# Nanobody recognition of the polyribonucleotide nucleotidyltransferase S1 domain

The target was the S1 motif domain of polyribonucleotide nucleotidyltransferase from Clostridium beijerinckii.

Target sequence: GEVYLGKVTKITTFGAFVEILPSKEGLVHISKLAKERVNKVEDVVSIGDEILVKVTEIDNQGRINLSRK

Starting nanobody, numbered sequentially along the chain: QVQLQESGGGLVQAGGSLRLSCTTSGFTDSNSIISWFRQAPGEEREFVGAIDVLTGRTDYADSVKGRFTISRDNAKNTFYLQMNSLKTEDTAVYYCAKSPESSDAEDDDEVDYWGQGTQVTVSS

Computed backbone of the complex, before any changes:
């Protein structure tokens, strides 16, 4: 559950990739971008935005799941 | 073990339609992306489209957008690729694939499980 100030590097239909440390990225799934239902990822974030994210899970291949609050 | 099996491939005339099936076993549905890729002889494997199992949202490569549709059945064990307005350049072996929701759906290096592939041949 660590919190990072991350930078949005890529927008996809399913979420946003966020660089939290040099050479470390995670995905904020669209269901985790806001407490409210989000229609489109680009409605709430843009590439280059700095956002606070929390690490919720790291899978067995080191892939990082993130949540925005 | 997770297994994916494609079916429904075959020969179809240009302008025609075909529906591929991807039957899944041995995995939980909710935190996965199911993707379709294709590979023509001598070409690199190409992303076709994906569905986020949790949300039902879909995304497609520009080359197929508006012609191909991904869906799932009521039992949630089968995913479909409906291909309409087929062109000869759609000829390829089509693969379904499973990756976690934390992956980039377009990146085939992030796929956890691949199907065996099914041949689609579009004749003019």
């Amino acid at each position: 559950g660590e919190v990072y100030l991350g930078k949005v590097t890529k927008i996809t239909t399913f979420g946003a990739f966020v660089e939290i440390l040099p050479s470390k990225e995670g995905l904020v799934h669209i269901s985790k971008l806001a407490k409210e239902r989000v229609n489109k990822v680009e409605d709430v974030v843009s590439i280059g935005d700095e956002i606070l994210v929390k690490v919720t899970e790291i899978d067995n291949q080191g892939r990082i799941n993130l949540s925005r609050k | 073990q997770v297994q994916l099996q494609e079916s429904g491939g075959g020969l179809v005339q240009a302008g025609g339609s075909l529906r591929l099936s991807c039957t899944t076993s041995g995995f939980t549905d909710s935190n996965s992306i199911i993707s379709w890729f294709r590979q023509a002889p001598g070409e690199e494997r190409e992303f076709v489209g994906a569905i986020d199992v949790l949300t039902g949202r879909t995304d497609y490569a520009d080359s197929v957008k508006g012609r191909f549709t991904i869906s799932r059945d009521n039992a949630k064990n089968t995913f479909y690729l409906q291909m309409n307005s087929l062109k000869t350049e759609d000829t390829a072996v089509y693969y379904c694939a499973k990756s976690p929701e934390s992956s980039d759906a377009e990146d085939d290096d992030e796929v956890d499980y691949w199907g065996q592939g099914t041949q689609v041949t579009v004749s003019s």

All structures and effects on binding were computed, not measured, and reflect how a structure prediction model judged the interface.

## The CDR2 and CDR3 loops

Round 1 made T55I in CDR2 of the starting nanobody, which had no reliable placement and hence no assignable contacts. The variant slightly underperformed in silico. It too lacked a reliable placement, leaving the difference unexplained.

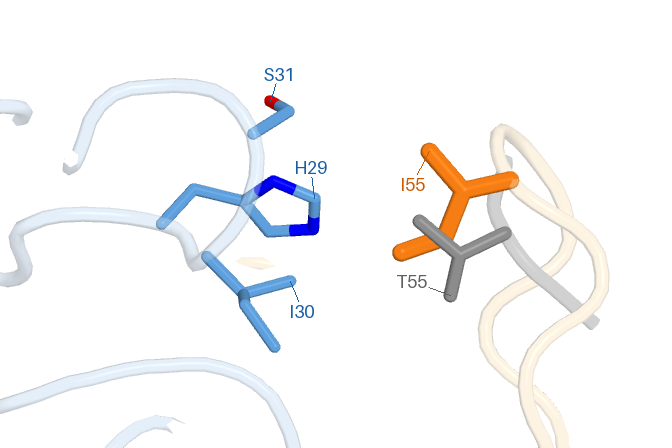
T55I near target His29, Ile30 and Ser31, with the old side chain gray, the new one orange and target residues blue. Dashes in these pictures mark polar contacts in a single prediction; some don't hold up in repeat predictions, and the text doesn't count them.

Round 2 introduced S102Q, S103F and D104W at CDR3 positions with no known partners. Predicted binding was essentially unchanged. The larger side chains did not settle the nanobody on a site.

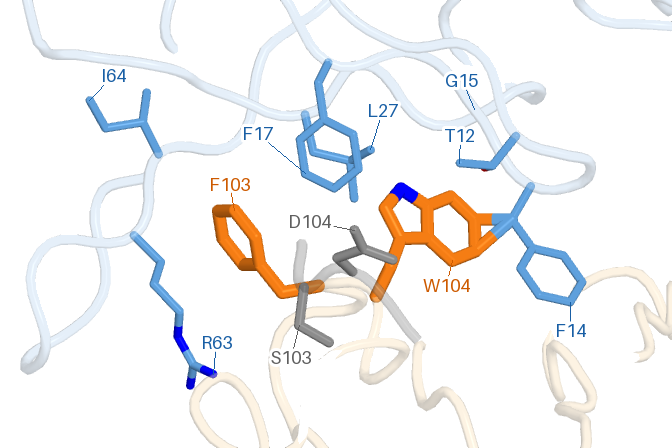
D104W and S103F with target Phe14, Phe17, Leu27 and Arg63.

Round 3 combined T58V in CDR2 with P100D and D112L in CDR3, again without prior contacts to consult. The variant performed about as well as the start in silico. Its placement stayed uncertain, and the start remained the running best.

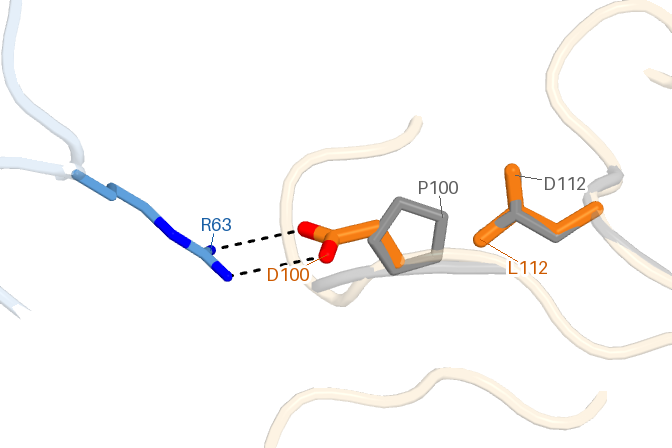
P100D and D112L near target Arg63, with the old binder overlaid on the new pose.

Round 4 brought R57L to CDR2 and E101Y and S102Y to CDR3, none of which had defined partners. This set was predicted to improve binding greatly and became the running best. Leu57 now rested against target Thr13, Phe14 and Ile30. Tyr101 met target His29 and hydrogen-bonded to Asn65, while Tyr102 lay against target Glu57, Asp59, Arg63 and Asn65, hydrogen-bonding to that aspartate. Leucine plausibly suited the largely nonpolar patch, and the tyrosines offered both broad rings and hydroxyls, but their contributions were not separated.

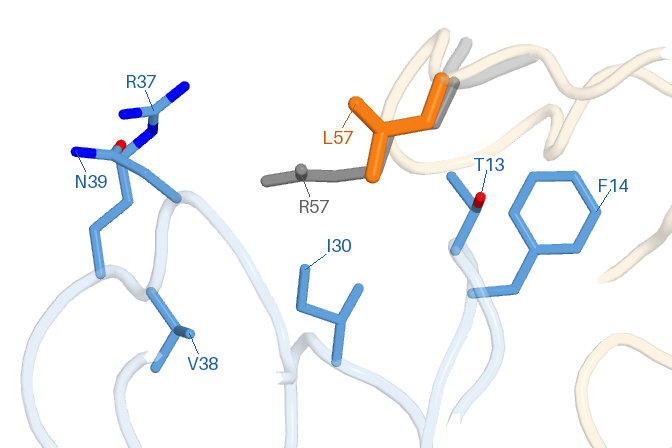
R57L with target Thr13, Phe14, Ile30 and Asn39.

## Around target His29 and Arg63

Round 5 tried L54K in CDR2 with Y101I and S103A. Leu54 had grazed target His29 and Ser31, Tyr101 had engaged His29 and Asn65, and Ser103 had brushed Phe17, Leu27 and Arg63. The variant underperformed in silico. Ile101 kept the His29 contact but could not hydrogen-bond to Asn65, a possible cost alongside lost packing by binder Asp52, Leu57 and Glu110.

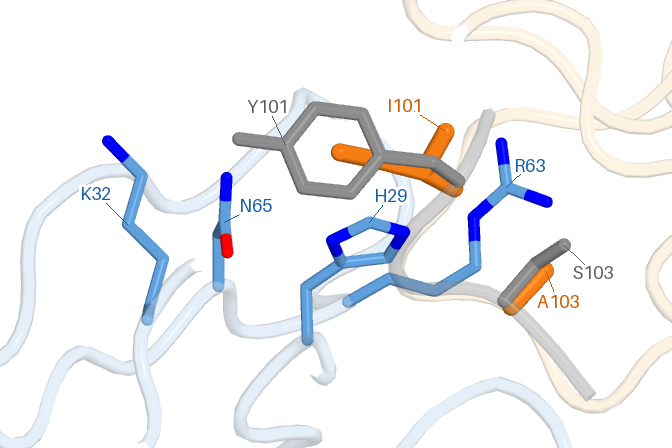
Y101I and S103A with target His29, Lys32, Arg63 and Asn65.

In round 6, L54R and Y101I were joined by L57K, replacing the leucine on target Thr13, Phe14 and Ile30. Together they were predicted to impair binding severely. Lys57 kept those contacts and bonded to the backbone of target Asn39. Arg54 bonded to target Ser31 but approached Lys32, and Ile101 again lacked the Asn65 bond. Charge repulsion and a lysine on a nonpolar patch may have outweighed the new hydrogen bonds.

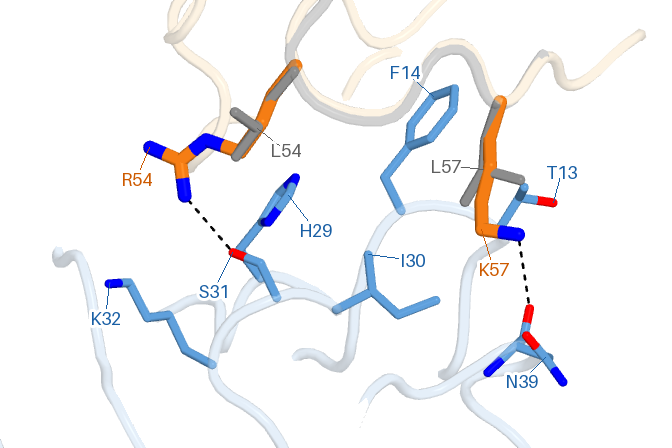
L57K and L54R with target Phe14, Ile30, Ser31, Lys32 and Asn39.

Round 7 isolated S103A, at the serine skimming target Phe17, Leu27 and Arg63. Predicted binding hardly moved, and the change was not kept. Ala103 still brushed Phe17 and Arg63, and binder Glu106 gained a salt bridge to target Lys10. The serine hydroxyl appeared dispensable.

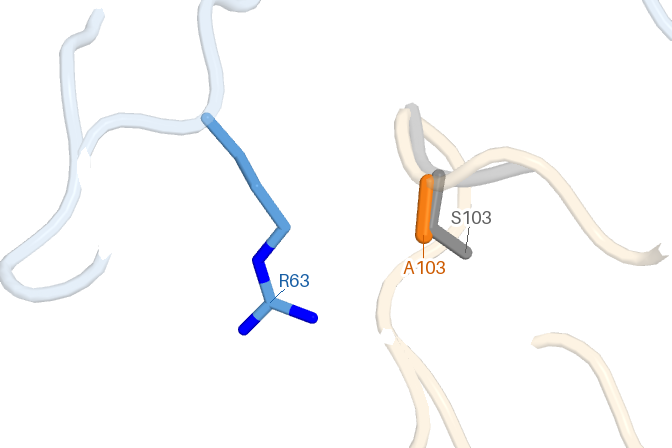
S103A beside target Arg63.

Round 8 made L57W, S103D and E110T. Leu57 had covered the target's Phe14 patch, Ser103 had made only glancing contacts, and Glu110 in CDR3 had held target Arg63 through packing and a backbone hydrogen bond. The variant underperformed by a wide margin in silico. It could no longer be placed reliably, so crowding by tryptophan was only a conjecture.

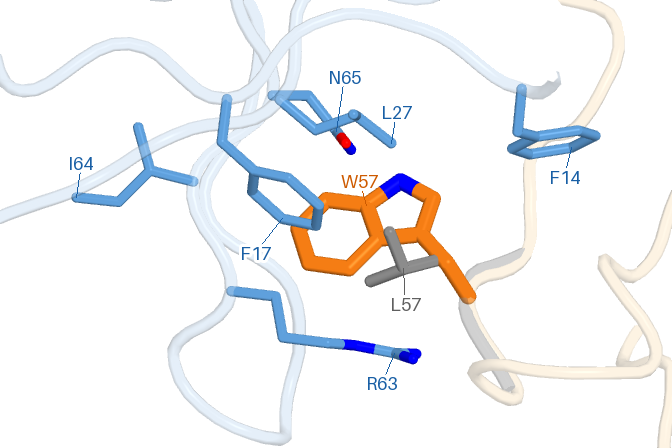
L57W with target Phe14, Phe17 and Leu27, the old binder overlaid on the new pose.

Round 9 applied L57K, Y101I and Y102S to the residues lying on target Phe14, His29 and Asp59, respectively. The combination was predicted to impair binding greatly. Lys57 again reached the backbone of target Asn39 and Ile101 retained His29, but Ser102 only skimmed the surface that tyrosine had covered. Lost ring packing and tyrosine hydrogen bonds probably contributed.

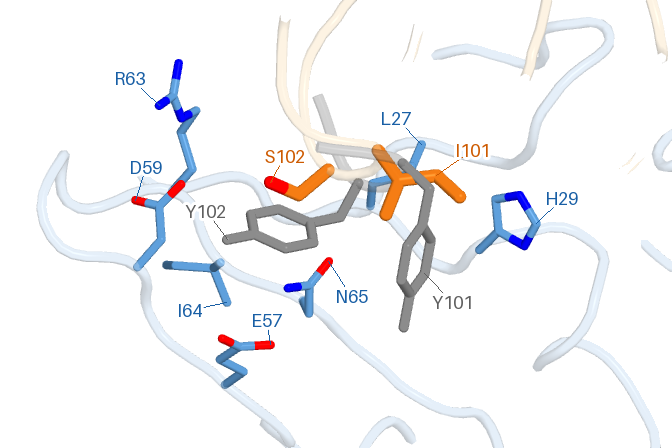
Y102S and Y101I with target His29, Glu57, Asp59, Arg63 and Asn65.

Round 10 paired P100A, at a proline resting on target Arg63, with Y101E and Y102S, at the tyrosines bonded to target Asn65 and Asp59. In silico, the variant underperformed heavily. Glu101 hydrogen-bonded to target His29 and Ser102 to Asp59, while Ala100 scarcely reached Arg63. Hydrogen bonds alone apparently could not replace the packing of the rings.

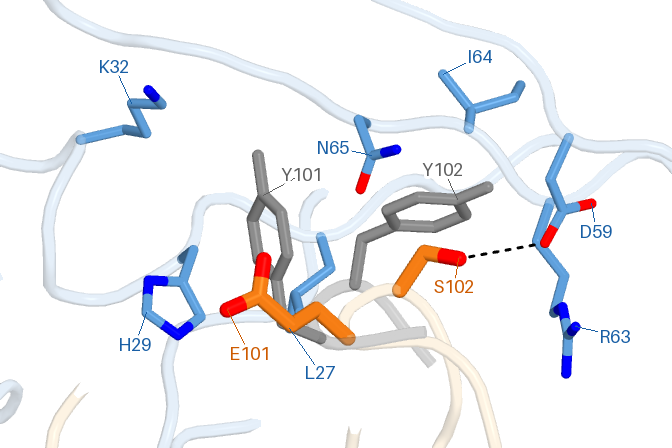
Y102S and Y101E with target His29, Lys32, Asp59 and Asn65.

## The periphery and the CDR3 contacts

Round 11 made S32Y in CDR1, V53R in CDR2 and D108A in CDR3, all at positions without steady target contact. The variant outperformed the running best in silico and replaced it. The new side chains made no lasting contact either, although Tyr102 gained packing on target Leu27 and binder Ile33 left Phe14. An indirect effect on loop shape or charge was possible, but the contacts did not explain the gain.

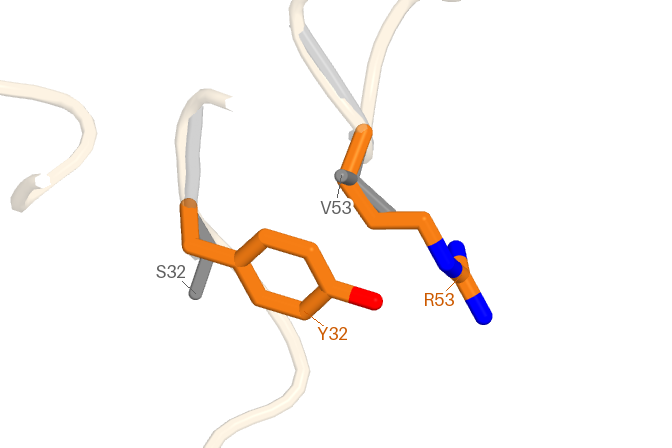
S32Y and V53R, with no target residue near enough to be drawn.

Round 12 tested Y101I, Y102E and D112L. Tyr101 had bonded to target Asn65, Tyr102 to Glu57 and Asp59, and CDR3 Asp112 to Gln61, with a salt bridge to Arg63. These changes were predicted to impair binding sharply. Glu102 paired with target Lys32 and bonded to Asn65 but sat near Glu57, while Ile101 and Leu112 lost their predecessors' polar bonds. Those losses and repulsion between acids were likely causes.

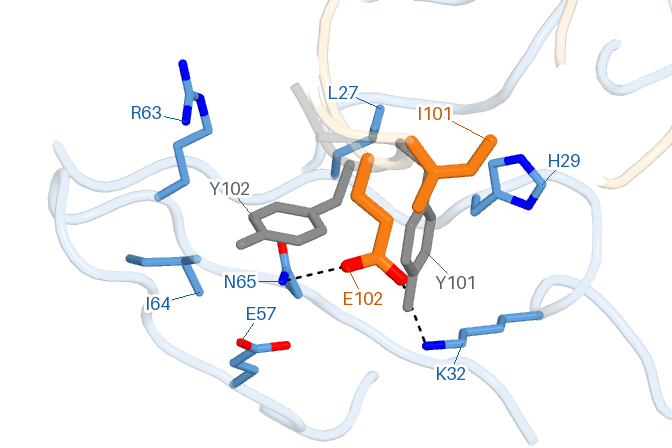
Y102E and Y101I with target His29, Lys32, Glu57 and Asn65.

Round 13 returned to T55I alone, with the threonine now lightly touching target His29 and Ile30. The variant underperformed in silico. Ile55 packed against His29, so closer contact did not mean better predicted binding. The smaller, polar threonine perhaps suited this edge better.

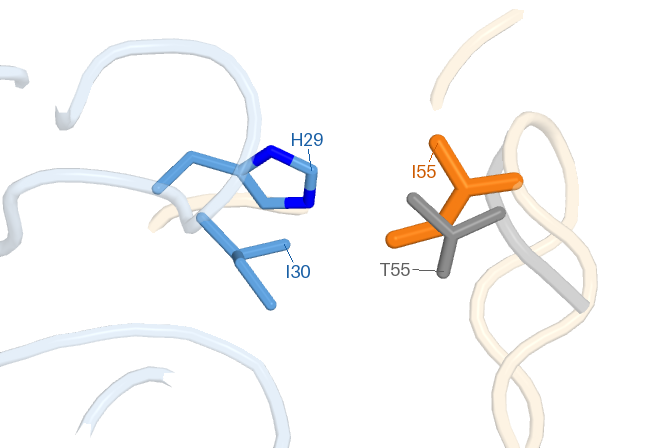
T55I beside target His29 and Ile30.

Round 14 made E110D, shortening a residue that had a backbone hydrogen bond to target Arg63. It was predicted to improve binding slightly and was carried forward. Asp110 kept the same bond and charge, so the contacts offered no explanation.

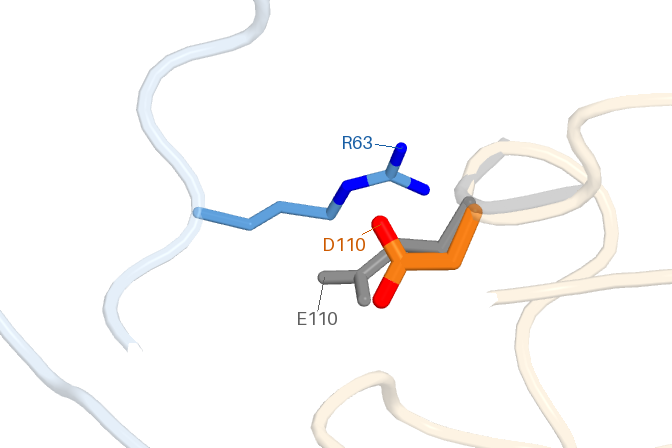
E110D beside target Arg63.

## The target's Phe14 patch and Asp59 surface

Round 15 combined T55G, T58I and Y102S. Thr55 had grazed target His29 and Ile30, Thr58 had grazed Thr13 and Phe14, and Tyr102 had spanned Leu27, Glu57, Asp59, Arg63 and Asn65. The variant greatly underperformed in silico. No dependable placement remained, possibly because the tyrosine was gone, though glycine might also have loosened CDR2.

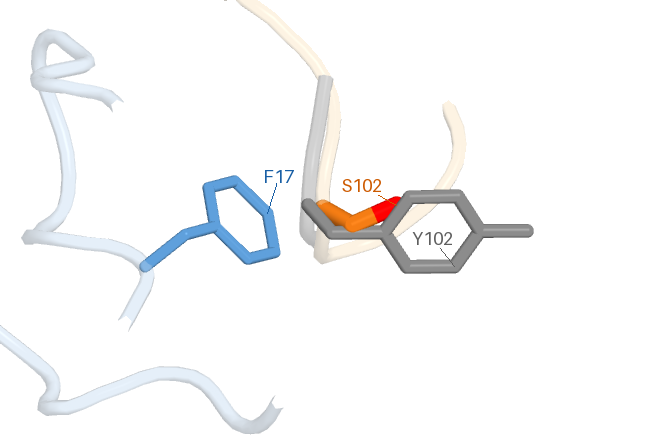
Y102S near target Phe17, with the old binder overlaid on the new pose.

In round 16, I51V and T58Y altered CDR2 residues at the fringe of target Phe14, and Y102E replaced the tyrosine bonded to target Glu57 and Asp59. The set was predicted to impair binding severely. The placement became uncertain, so repulsion of Glu102 by those acids was plausible but unconfirmed.

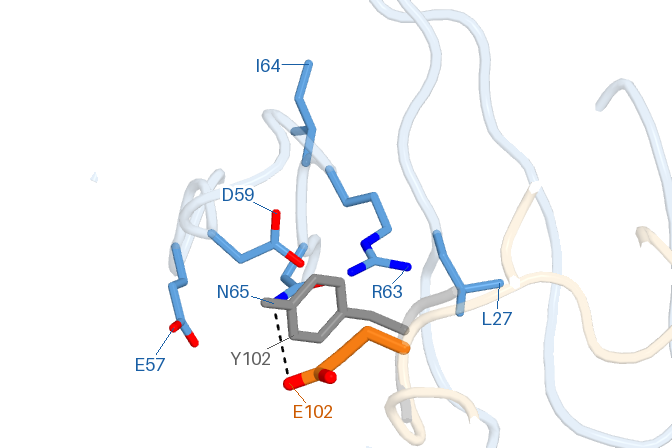
Y102E with target Leu27, Glu57, Asp59, Arg63 and Asn65.

Round 17 made I34M, T55I and L57I. Ile34 in CDR1 had no steady partner, Thr55 had brushed target His29 and Ile30, and Leu57 had rested on Phe14 and Ile30. The variant underperformed in silico. Ile57 kept that patch and added target Thr13, while Ile55 again pressed on His29. Given round 13, T55I might have accounted for the decline.

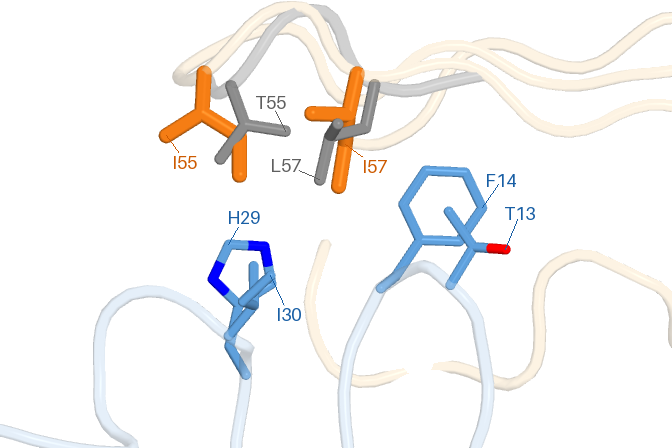
L57I and T55I with target Thr13, Phe14, His29 and Ile30.

Round 18 tried R53V, at a position without steady contact, alongside L57S and Y102S, at the residues covering target Phe14 and Asp59. In silico, it underperformed by a large margin. The nanobody lost its defined placement, probably because serines were too small to cover either surface.

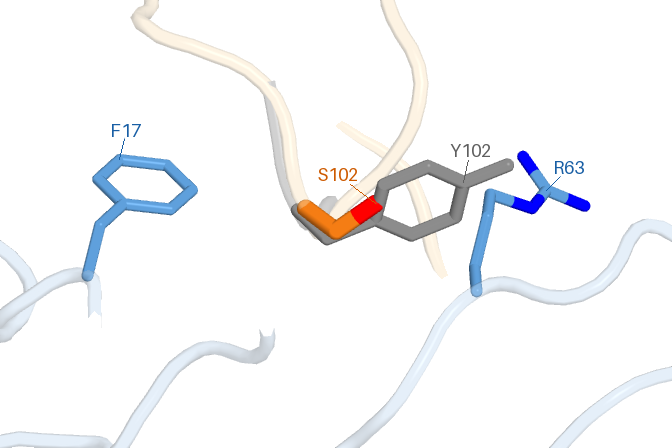
Y102S near target Phe17 and Arg63, with the old binder overlaid on the new pose.

## The whole interface

The overall best design came from round 14 and carried S32Y, V53R, R57L, E101Y, S102Y, D108A and E110D. It far outperformed the start in silico, with a confidently predicted interface.

Final sequence: QVQLQESGGGLVQAGGSLRLSCTTSGFTDSNYIISWFRQAPGEEREFVGAIDRLTGLTDYADSVKGRFTISRDNAKNTFYLQMNSLKTEDTAVYYCAKSPYYSDAEDADDVDYWGQGTQVTVSS

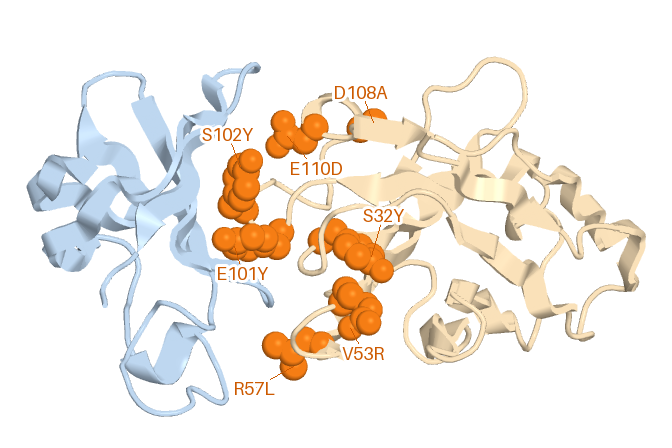
The final complex, with the target pale blue, the binder pale orange and side chains differing from the start as orange spheres.

The predictions favored tyrosines at binder positions 101 and 102, combining ring packing with hydrogen bonds. Tyr101 lay on target His29 and bonded to Lys32 and Asn65, while Tyr102 lay on Leu27 and Arg63 and bonded to Glu57 and Asp59. In CDR2 they favored a medium-sized nonpolar residue, Leu57, on target Phe14 and Ile30, with binder Ala50, Asp52 and Asp59 also surrounding Phe14. Binder Asp104 and Asp112 supplied negative charges for target Lys10 and Arg63, respectively, and binder Pro100 and Asp110 also held that arginine.

The predictions disfavored isoleucine at binder position 55, as well as combinations that removed either tyrosine, put a charged, very large or very small residue at 57, or brought like charges near target Lys32 or Glu57. Of these, only T55I was tested alone.